Substitutions in a minibinder against a macro domain-containing protein

The target is a macro domain-containing protein from Gnathostomata.

Target sequence: DISSMNEKITYVKGDLFACPKTDSLAHCISEDCRMGAGIAVLFKKKFGGVQELLNQQKKSGEVAVLKRDGRYIYYLITKKRASHKPTYENLQKSLEAMKSHCLKNGVTDLSMPRQGNPGS

Starting binder: PFYPPRVYMESEDESGDEYLIVIRNGEVNGEKTITVTTTNKTTGEVEVVTIVVSDYDDTDDAAEELIEDVPDEIKGEIEIIIRVFFPVN

Predicted structure:
Amino acid sequence: DISSMNEKITYVKGDLFACPKTDSLAHCISEDCRMGAGIAVLFKKKFGGVQELLNQQKKSGEVAVLKRDGRYIYYLITKKRASHKPTYENLQKSLEAMKSHCLKNGVTDLSMPRQGNPGS
Amino acid sequence: PFYPPRVYMESEDESGDEYLIVIRNGEVNGEKTITVTTTNKTTGEVEVVTIVVSDYDDTDDAAEELIEDVPDEIKGEIEIIIRVFFPVN
């Protein structure tokens, strides 16, 4: 049962994610960590950590990670700039990097709220 | 140890319908399975595809079957997730 004492996180529309609050999360961003559109805005508002992510200096095909509330928040780096389109190659590489982190750190439950398609 | 993941994914198709895709490992009669559940949250329609892992030698073939009812716009992305997280071998 996924219920919260506060039925929604009033500050984050992402509370409508149909995922357990204990799941680690993943979503795609660009190398510059701008998070200016789509679901990335909600992640930035909920978890912060932009400078922490920038300090990790991850490139396309890699993954940046924050730890929040006893779980990991994965930032799949799938493009160089926010205005670029991601590629399936970079997505796959980023997912493989994330899988490796999951294995090392015992992550067993993962939710990937998706950004809207390009152009939306 | 890496336990079977459950993957939730929310998406929209080009019509604006919202979807929830859940991918998980399972077991039926001692056989390992992978299930993709595609829920159209806008209409309430639900499609479920389950495969038995031992029936497949190639993850790509399993993935193609599993994504049958996933919206076309995100099939490529879901297929990649299956290849990375839900291999049959």
């Amino acid at each position: 049962d996924i219920s919260s004492m506060n039925e929604k996180i009033t500050y984050v529309k992402g509370d409508l994610f149909a995922c357990p609050k204990t799941d680690s999360l993943a979503h795609c961003i660009s190398e510059d960590c701008r998070m200016g559109a789509g679901i990335a805005v909600l992640f930035k508002k909920k978890f912060g950590g932009v400078q922490e992510l920038l300090n990790q200096q991850k490139k396309s095909g890699e993954v940046a990670v924050l730890k929040r509330d006893g779980r990991y928040i994965y930032y799949l780096i799938t493009k160089k700039r926010a205005s670029h389109k991601p590629t399936y190659e970079n997505l796959q590489k980023s997912l493989e990097a994330m899988k490796s982190h999951c294995l090392k750190n015992g992550v067993t439950d993962l939710s990937m709220p998706r950004q809207g398609n390009p152009g939306s | 140890p890496f336990y079977p993941p459950r993957v939730y994914m929310e998406s929209e198709d080009e019509s604006g319908d919202e979807y929830l895709i859940v991918i998980r490992n399972g077991e039926v009669n001692g056989e390992k399975t992978i299930t993709v559940t595609t829920t159209n949250k806008t209409t309430g329609e639900v499609e479920v595809v389950t495969i038995v892992v031992s029936d497949y030698d190639d993850t790509d073939d399993a993935a193609e079957e599993l994504i049958e009812d996933v919206p076309d716009e995100i099939k490529g992305e879901i297929e990649i997730i299956i290849r990375v997280f839900f291999p049959v071998n």

Nothing here rests on measurement; all structures and outcomes are computed predictions.

Trial 1. How should the binder variant p.Glu10Pro/p.Asp57Glu rank against the starting design?

Result: Below it in predicted binding. Binder Glu10 makes a backbone hydrogen bond with target Arg114, whereas Pro10 only grazes target Gly14. Position 57 has no lasting contact either way. The binder shifts, and its Ile81 and Phe85 lose hydrophobic packing, which may account for the decline.

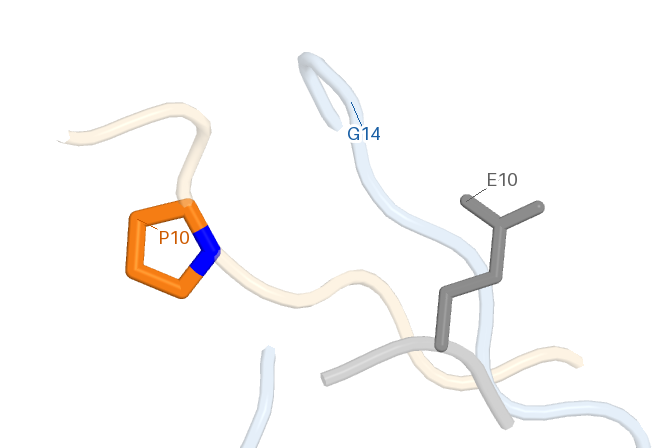
p.Glu10Pro near target Gly14, with the old binder overlaid on the new pose, the old side chain gray, the new orange and target residues blue. Here and below, any dashes link polar atoms that lie close in one sampled model; only those that persist from model to model count as bonds in the text.

Trial 2. Does p.Ile81Trp/p.Phe85Glu show enhanced affinity over the starting design?

Result: No, predicted affinity is greatly diminished. In the binder's second helix, Ile81 rests on target Met112, and Phe85 nestles among target Leu95, Met98, Lys99, Leu110 and Met112. The variant cannot be placed reliably. A charge in this largely oily patch is probably costly, though tryptophan's bulk could also contribute.

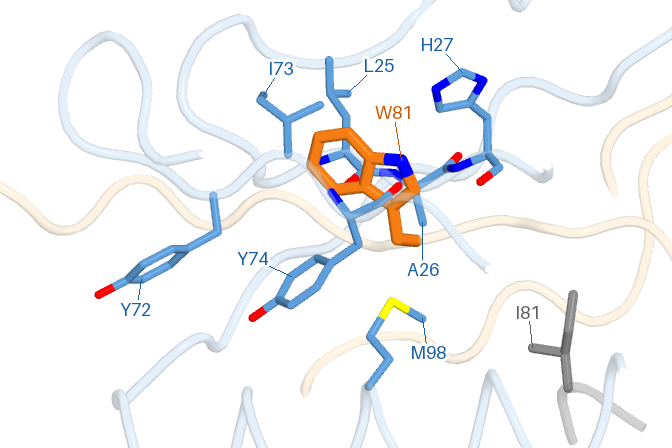
p.Ile81Trp overlaid on the earlier pose, with target His27, Tyr74 and Met98.

Trial 3. How does p.Val84Ser/p.Phe85Glu alter the way the binder recognises the target?

Result: Predicted recognition worsens sharply. Binder Val84 normally lies against target Leu95, Glu96 and Lys99, beside the binder's Phe85. With both made polar, no dependable complex emerges, plausibly because the helix loses much of its hydrophobic face.

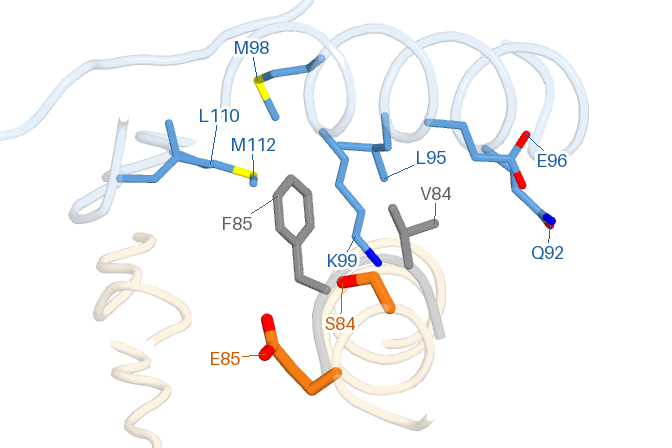
p.Val84Ser/p.Phe85Glu overlaid on the earlier pose, with target Leu95, Met98 and Lys99.

Trial 4. Would p.Glu10Phe/p.Phe85Val be considered affinity-maturing?

Result: No, predicted affinity stays about flat. Binder position 10 exchanges its backbone bond to target Arg114 for glancing contacts with target Asp15, Leu16, Met112 and Arg114. The binder's Val85 remains nonpolar but keeps none of the phenylalanine's steady packing. The contacts do not explain why these losses are tolerated.

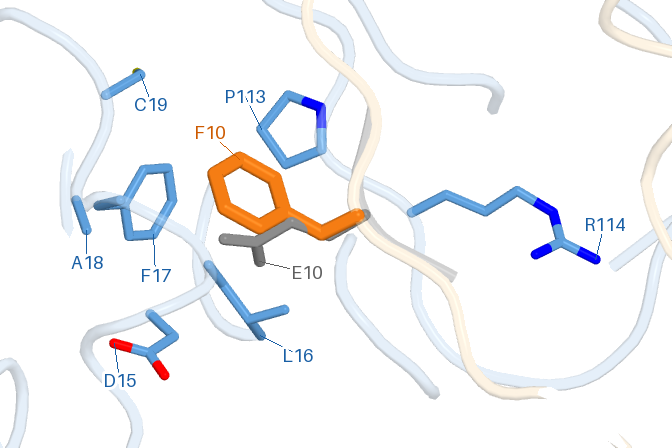
p.Glu10Phe beside target Asp15, Leu16 and Arg114.

Trial 5. Is p.Met9Phe/p.Phe85Met neutral as far as binding goes?

Result: Yes, roughly neutral in the prediction. Binder position 9 switches its packing from target Arg114 to Met112. Binder Met85 still reaches target Met98 and Lys99, part of the old ring's footprint, so a flexible hydrophobic side chain seems adequate in this pairing.

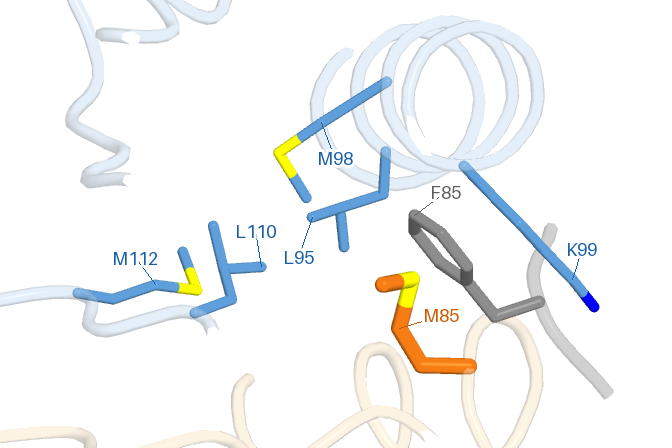
p.Phe85Met among target Leu95, Met98, Lys99, Leu110 and Met112.

Trial 6. Where should p.Tyr8Phe/p.Val84Tyr rank against the starting design?

Result: Far below it in predicted binding. Binder Tyr8 originally lies on target Cys19 and Ser111 and pairs its backbone with target Met112. The variant has no trustworthy placement. Tyrosine at binder position 84 may crowd the target helix around Leu95, but the loss of the Tyr8 hydroxyl cannot be excluded as a cause.

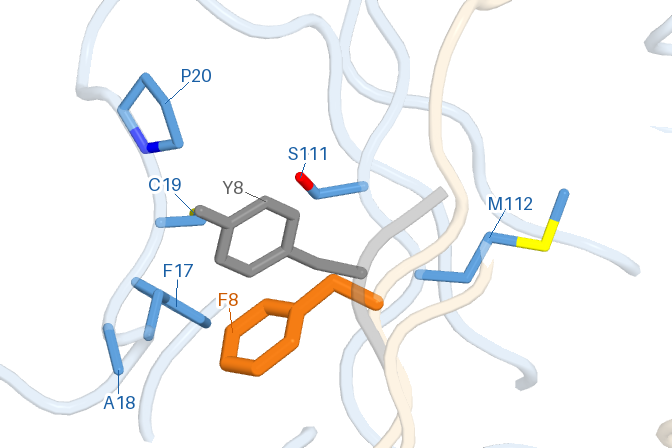
p.Tyr8Phe beside target Cys19, Pro20, Ser111 and Met112.

Trial 7. Does p.Tyr3Ser/p.Ile81Phe enhance affinity?

Result: No, computed affinity is comparable. Binder Phe81 keeps the contact with target Met112 and adds target Leu95, suggesting room for a larger hydrophobic group. Binder Ser3 gives up only a faint touch on target Thr108. Elsewhere, losses such as the backbone bond from binder Arg6 to target Leu110 may offset the added packing.

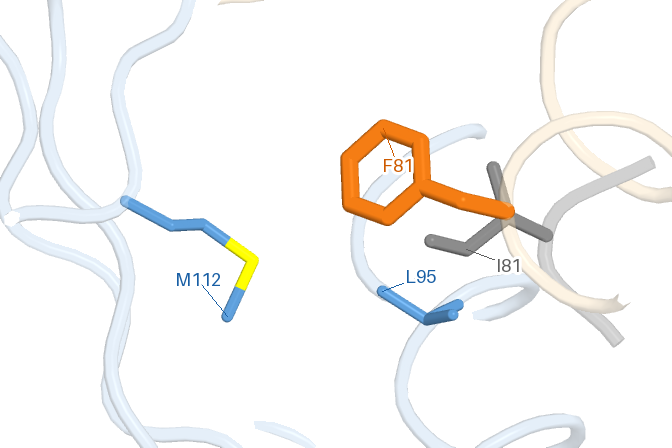
p.Ile81Phe beside target Leu95 and Met112.

Trial 8. What does p.Phe2Trp/p.Arg6Tyr do to recognition of the target?

Result: Modelled recognition worsens. Binder Arg6 forms salt bridges with target Asp23 and Asp109; uncharged Tyr6 instead lies against target Met5 and Glu7 in a shifted complex. Binder Trp2 also loses the packing that phenylalanine has on target Cys102 and Leu103. Either loss could matter.

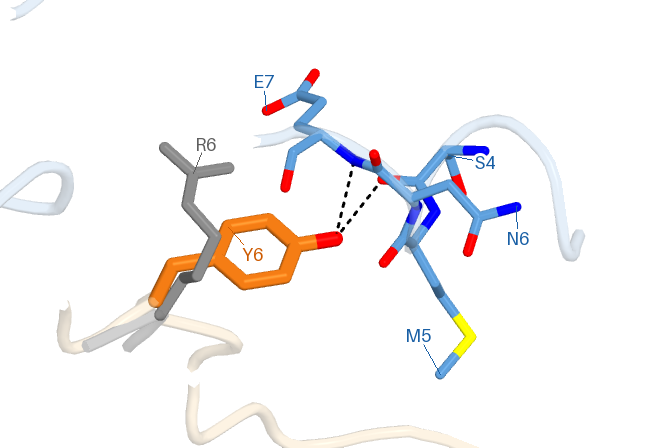
p.Arg6Tyr near target Met5 and Glu7, with the old binder overlaid on the new pose.

Trial 9. Would p.Pro4Thr/p.Glu12Val count as an affinity-maturing change?

Result: Yes, it matures predicted affinity. In the binder's first strand, Glu12 has no stable partner, but Val12 leans on target Arg114, whose long side chain offers nonpolar surface. Thr4, in a binder loop, brushes target Lys99 and Leu103. The binder resettles, its Glu10 gaining a backbone bond to target Met112. The credit cannot be divided, and both substitutions carry forward into the best design so far.

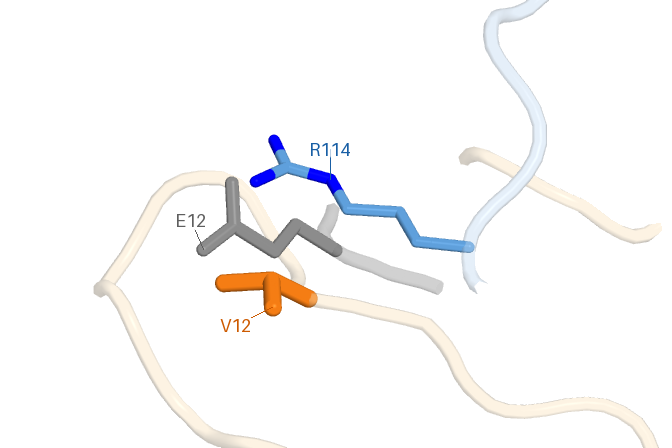
p.Glu12Val beside target Arg114.

Trial 10. How should p.Arg6Phe/p.Arg83Ala rank against the best design so far?

Result: Below it in computed binding. Binder Phe6 merely skims target Leu110, losing arginine's salt bridges to target Asp23 and Asp109 and backbone bonds to target Thr108 and Leu110. Binder Ala83 drops a hydrogen bond to target Gln92. Removing these polar anchors probably underlies both the decline and an accompanying shift.

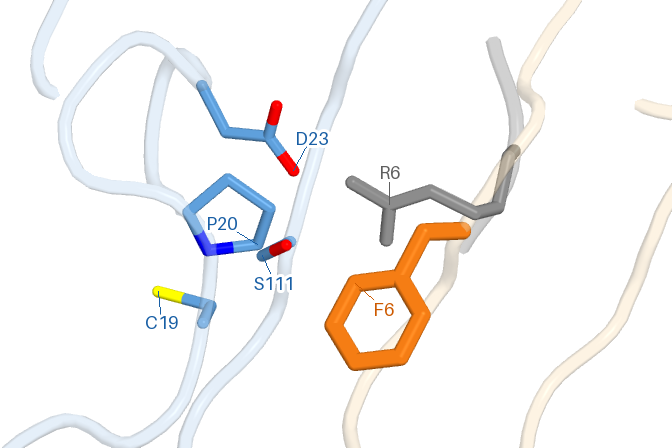
p.Arg6Phe near target Pro20, Asp23 and Ser111, with the old binder overlaid on the new pose.

Trial 11. Does p.Glu18Lys/p.Ile81Arg show enhanced affinity over the best design so far?

Result: No, expected affinity is much diminished. Binder Glu18, in the second strand, has no regular contact to lose, whereas binder Ile81 sits on target Met112. The variant finds no convincing fit. Charge against that methionine is the likelier cause, although it is not tested alone.

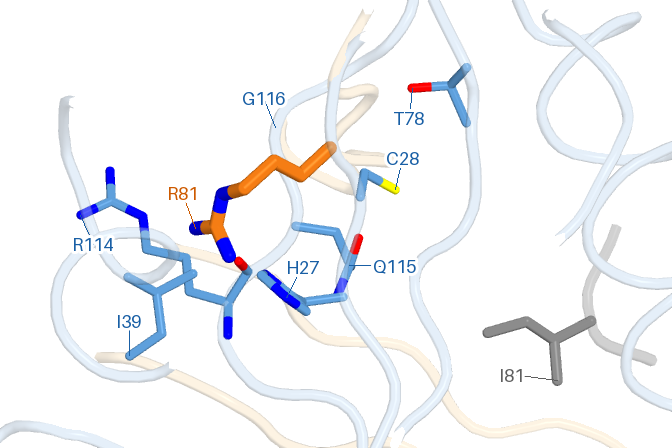
p.Ile81Arg overlaid on the earlier pose, with target His27, Ile39 and Arg114.

Trial 12. How does p.Arg6Lys/p.Val12Glu alter recognition?

Result: Recognition is predicted to worsen. Binder Lys6 preserves the backbone bonds and the salt bridge to target Asp109, but not the bridge to target Asp23; arginine's broader charged group may span the aspartates better. Binder Glu12 loses valine's packing on target Arg114 and only grazes target Gly116, so it may share the blame.

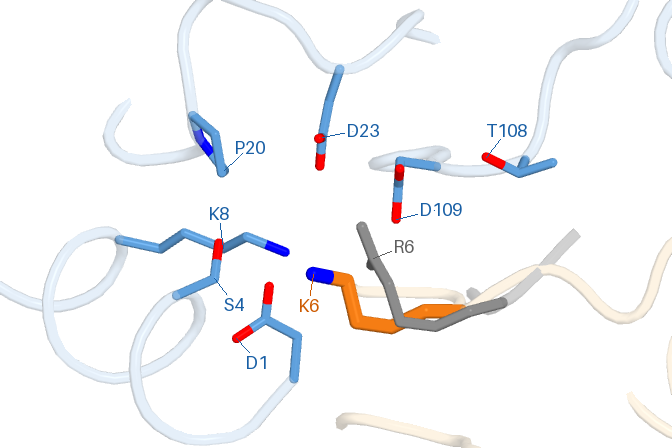
p.Arg6Lys with target Asp23, Thr108 and Asp109.

Trial 13. Is p.Glu10Gln/p.Ile81Lys a neutral change for binding?

Result: No, it is predicted to be strongly detrimental. Binder Glu10 bonds to target Met112 and Arg114 through its backbone, which glutamine could in principle also do. Yet no reliable arrangement emerges. As in trial 11, suspicion falls on a positive charge replacing binder Ile81 against target Met112.

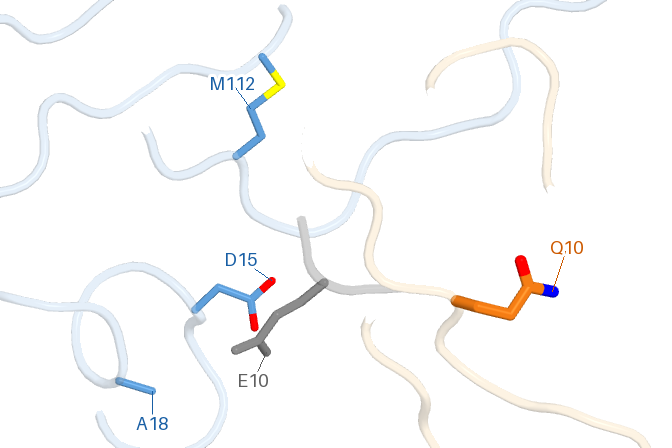
p.Glu10Gln overlaid on the earlier pose, with target Asp15, Ala18 and Met112.

Trial 14. Would p.Glu77Asp/p.Phe85Ala mature affinity?

Result: No, it severely erodes predicted affinity. Binder Glu77 rests against target Tyr88, which the shorter aspartate hardly reaches. Binder Ala85 loses the packing on target Leu95, Met98, Lys99 and Leu110, and the binder moves. Valine loses that packing too in trial 4 without a penalty, so alanine's still smaller size or the partner substitution may make the difference.

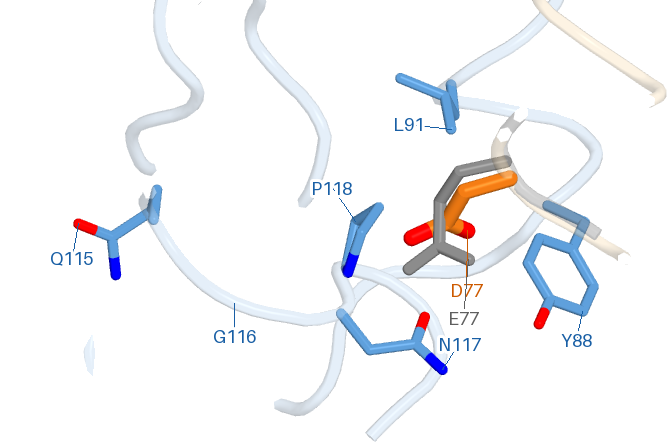
p.Glu77Asp near target Tyr88, Leu91, Asn117 and Pro118.

Trial 15. Is p.Thr4Pro/p.Val12Ile neutral as far as binding goes?

Result: No, it is modelled as detrimental. Binder Pro4 loses threonine's light contacts, and binder Ile12 leaves target Arg114 to skim target Gln115 and Gly116. As the complex shifts, the backbone bond between binder Arg6 and target Thr108 disappears. Hydrophobicity at position 12 seems insufficient by itself to preserve the gain of trial 9.

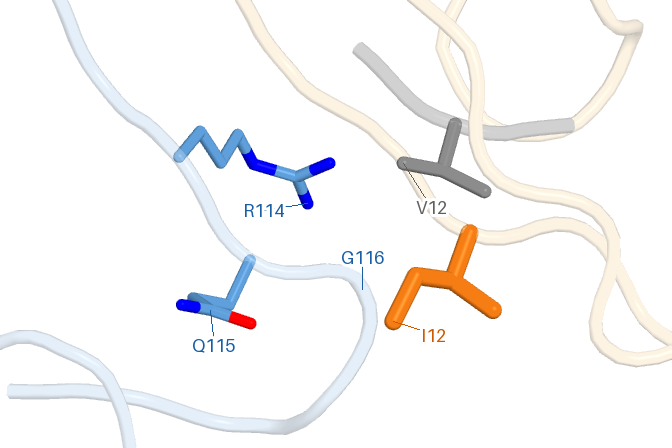
p.Val12Ile beside target Arg114, Gln115 and Gly116.

Trial 16. Where should p.Glu77Leu/p.Val84Tyr rank against the best design so far?

Result: Far below it in predicted binding. Binder position 77 trades target Tyr88 for Leu91 and Gln115. Binder Tyr84 meets target Gln92, Leu95 and Glu96, keeping its backbone bond to target Lys99 but not the packing there. The binder shifts, and its Pro5 leaves target Cys102, Asp109 and Leu110. Tyrosine's bulk is again a suspect, though the contacts do not fully explain so large a drop.

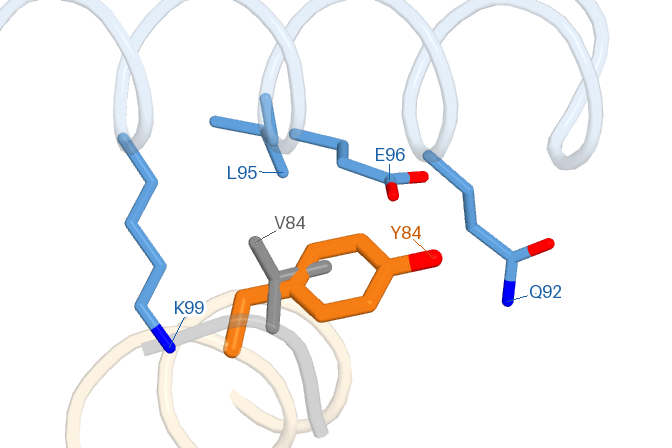
p.Val84Tyr beside target Gln92, Leu95, Glu96 and Lys99.

Trial 17. Does p.Val7Tyr/p.Phe85Glu show enhanced affinity?

Result: No, computed affinity falls steeply. Binder Val7 lightly touches target Leu110 and Met112, at the patch occupied by binder Phe85. Like the other Glu85 variants, this one cannot be positioned with confidence. That pattern points to the carboxylate and leaves the effect of Tyr7 unknown.

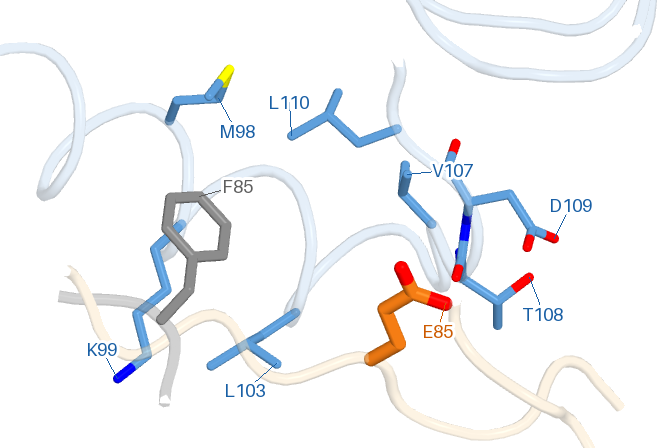
p.Phe85Glu overlaid on the earlier pose, with target Met98, Lys99 and Leu110.

Trial 18. How does p.Val7Ile/p.Glu10Pro alter the way the binder recognises the target?

Result: Predicted recognition improves. The slightly larger binder Ile7 settles against target Leu110 and Met112, which valine only brushes. Binder Pro10 fits against target Cys19 and Pro113 and keeps the backbone bond to target Arg114, as proline's carbonyl can still accept one. The binder adjusts, its Met9 gaining target Met112 and Arg114 and its Glu77 forming a salt bridge with that arginine. Pro10 accompanies a decline in trial 1, so its value appears to depend on context. Both substitutions carry forward.

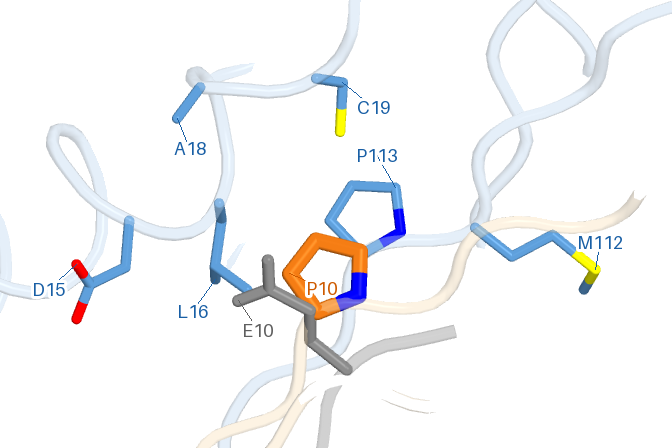
p.Glu10Pro beside target Cys19, Met112 and Pro113.

Trial 19. Would p.Ile7Val/p.Glu18Phe be considered affinity-maturing?

Result: No, it greatly erodes predicted affinity. The binder sits differently: its Val7 loses target Leu110, bonds to the backbone of target Thr10 and Val12, and lies against target Tyr11, Met112 and Arg114. Binder Phe18 newly meets target Lys13. Reduced packing at position 7 or the added aromatic surface may encourage this rearrangement, so new contacts need not mean progress.

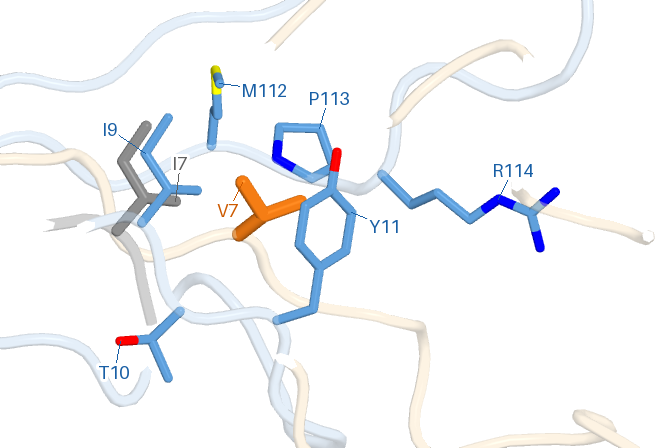
p.Ile7Val near target Thr10, Tyr11 and Met112, with the old binder overlaid on the new pose.

The best design overall comes from trial 18 and carries p.Pro4Thr/p.Val7Ile/p.Glu10Pro/p.Glu12Val. It ranks far above the start in predicted binding, with a confidently modelled interface.

Final binder: PFYTPRIYMPSVDESGDEYLIVIRNGEVNGEKTITVTTTNKTTGEVEVVTIVVSDYDDTDDAAEELIEDVPDEIKGEIEIIIRVFFPVN

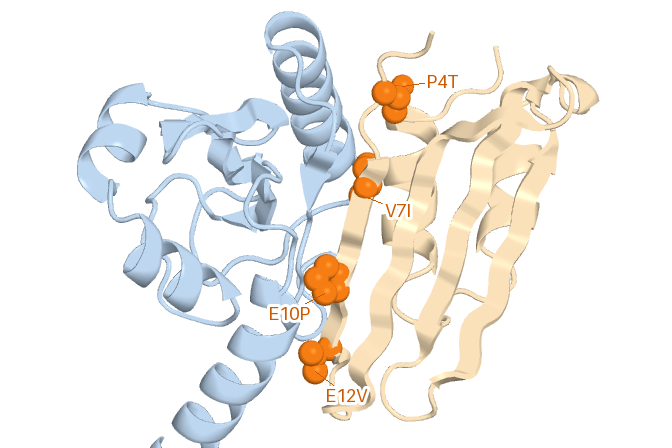
The whole final complex, with the target pale blue, the binder pale orange and side chains that differ from the start as orange spheres.

The predictions favor a binder whose first strand pairs its backbone with the target between Thr108 and Gly116. Along that strand they favor Arg6 for target Asp23 and Asp109, Ile7 and Met9 for target Met112, Tyr8 for target Pro20 and Ser111, and Pro10 for target Cys19 and Pro113. Binder Val12 ends up bonded to the backbone of target Arg114 and Gly116. The gains come in pairs: Thr4 with Val12, and Ile7 with Pro10.

On the binder's second helix, they favor a hydrophobic face of Ile80, Ile81, Val84 and Phe85 against the target's Tyr88 to Lys99 stretch, Leu110 and Met112, with binder Glu77 meeting target Arg114. Phenylalanine at 81 and methionine or valine at 85 are tolerated in the pairings tried. Although no substitution is tested alone, the predictions argue against replacing Arg6, putting charge at 81 or 85, shrinking 85 to alanine, or placing tyrosine at 84.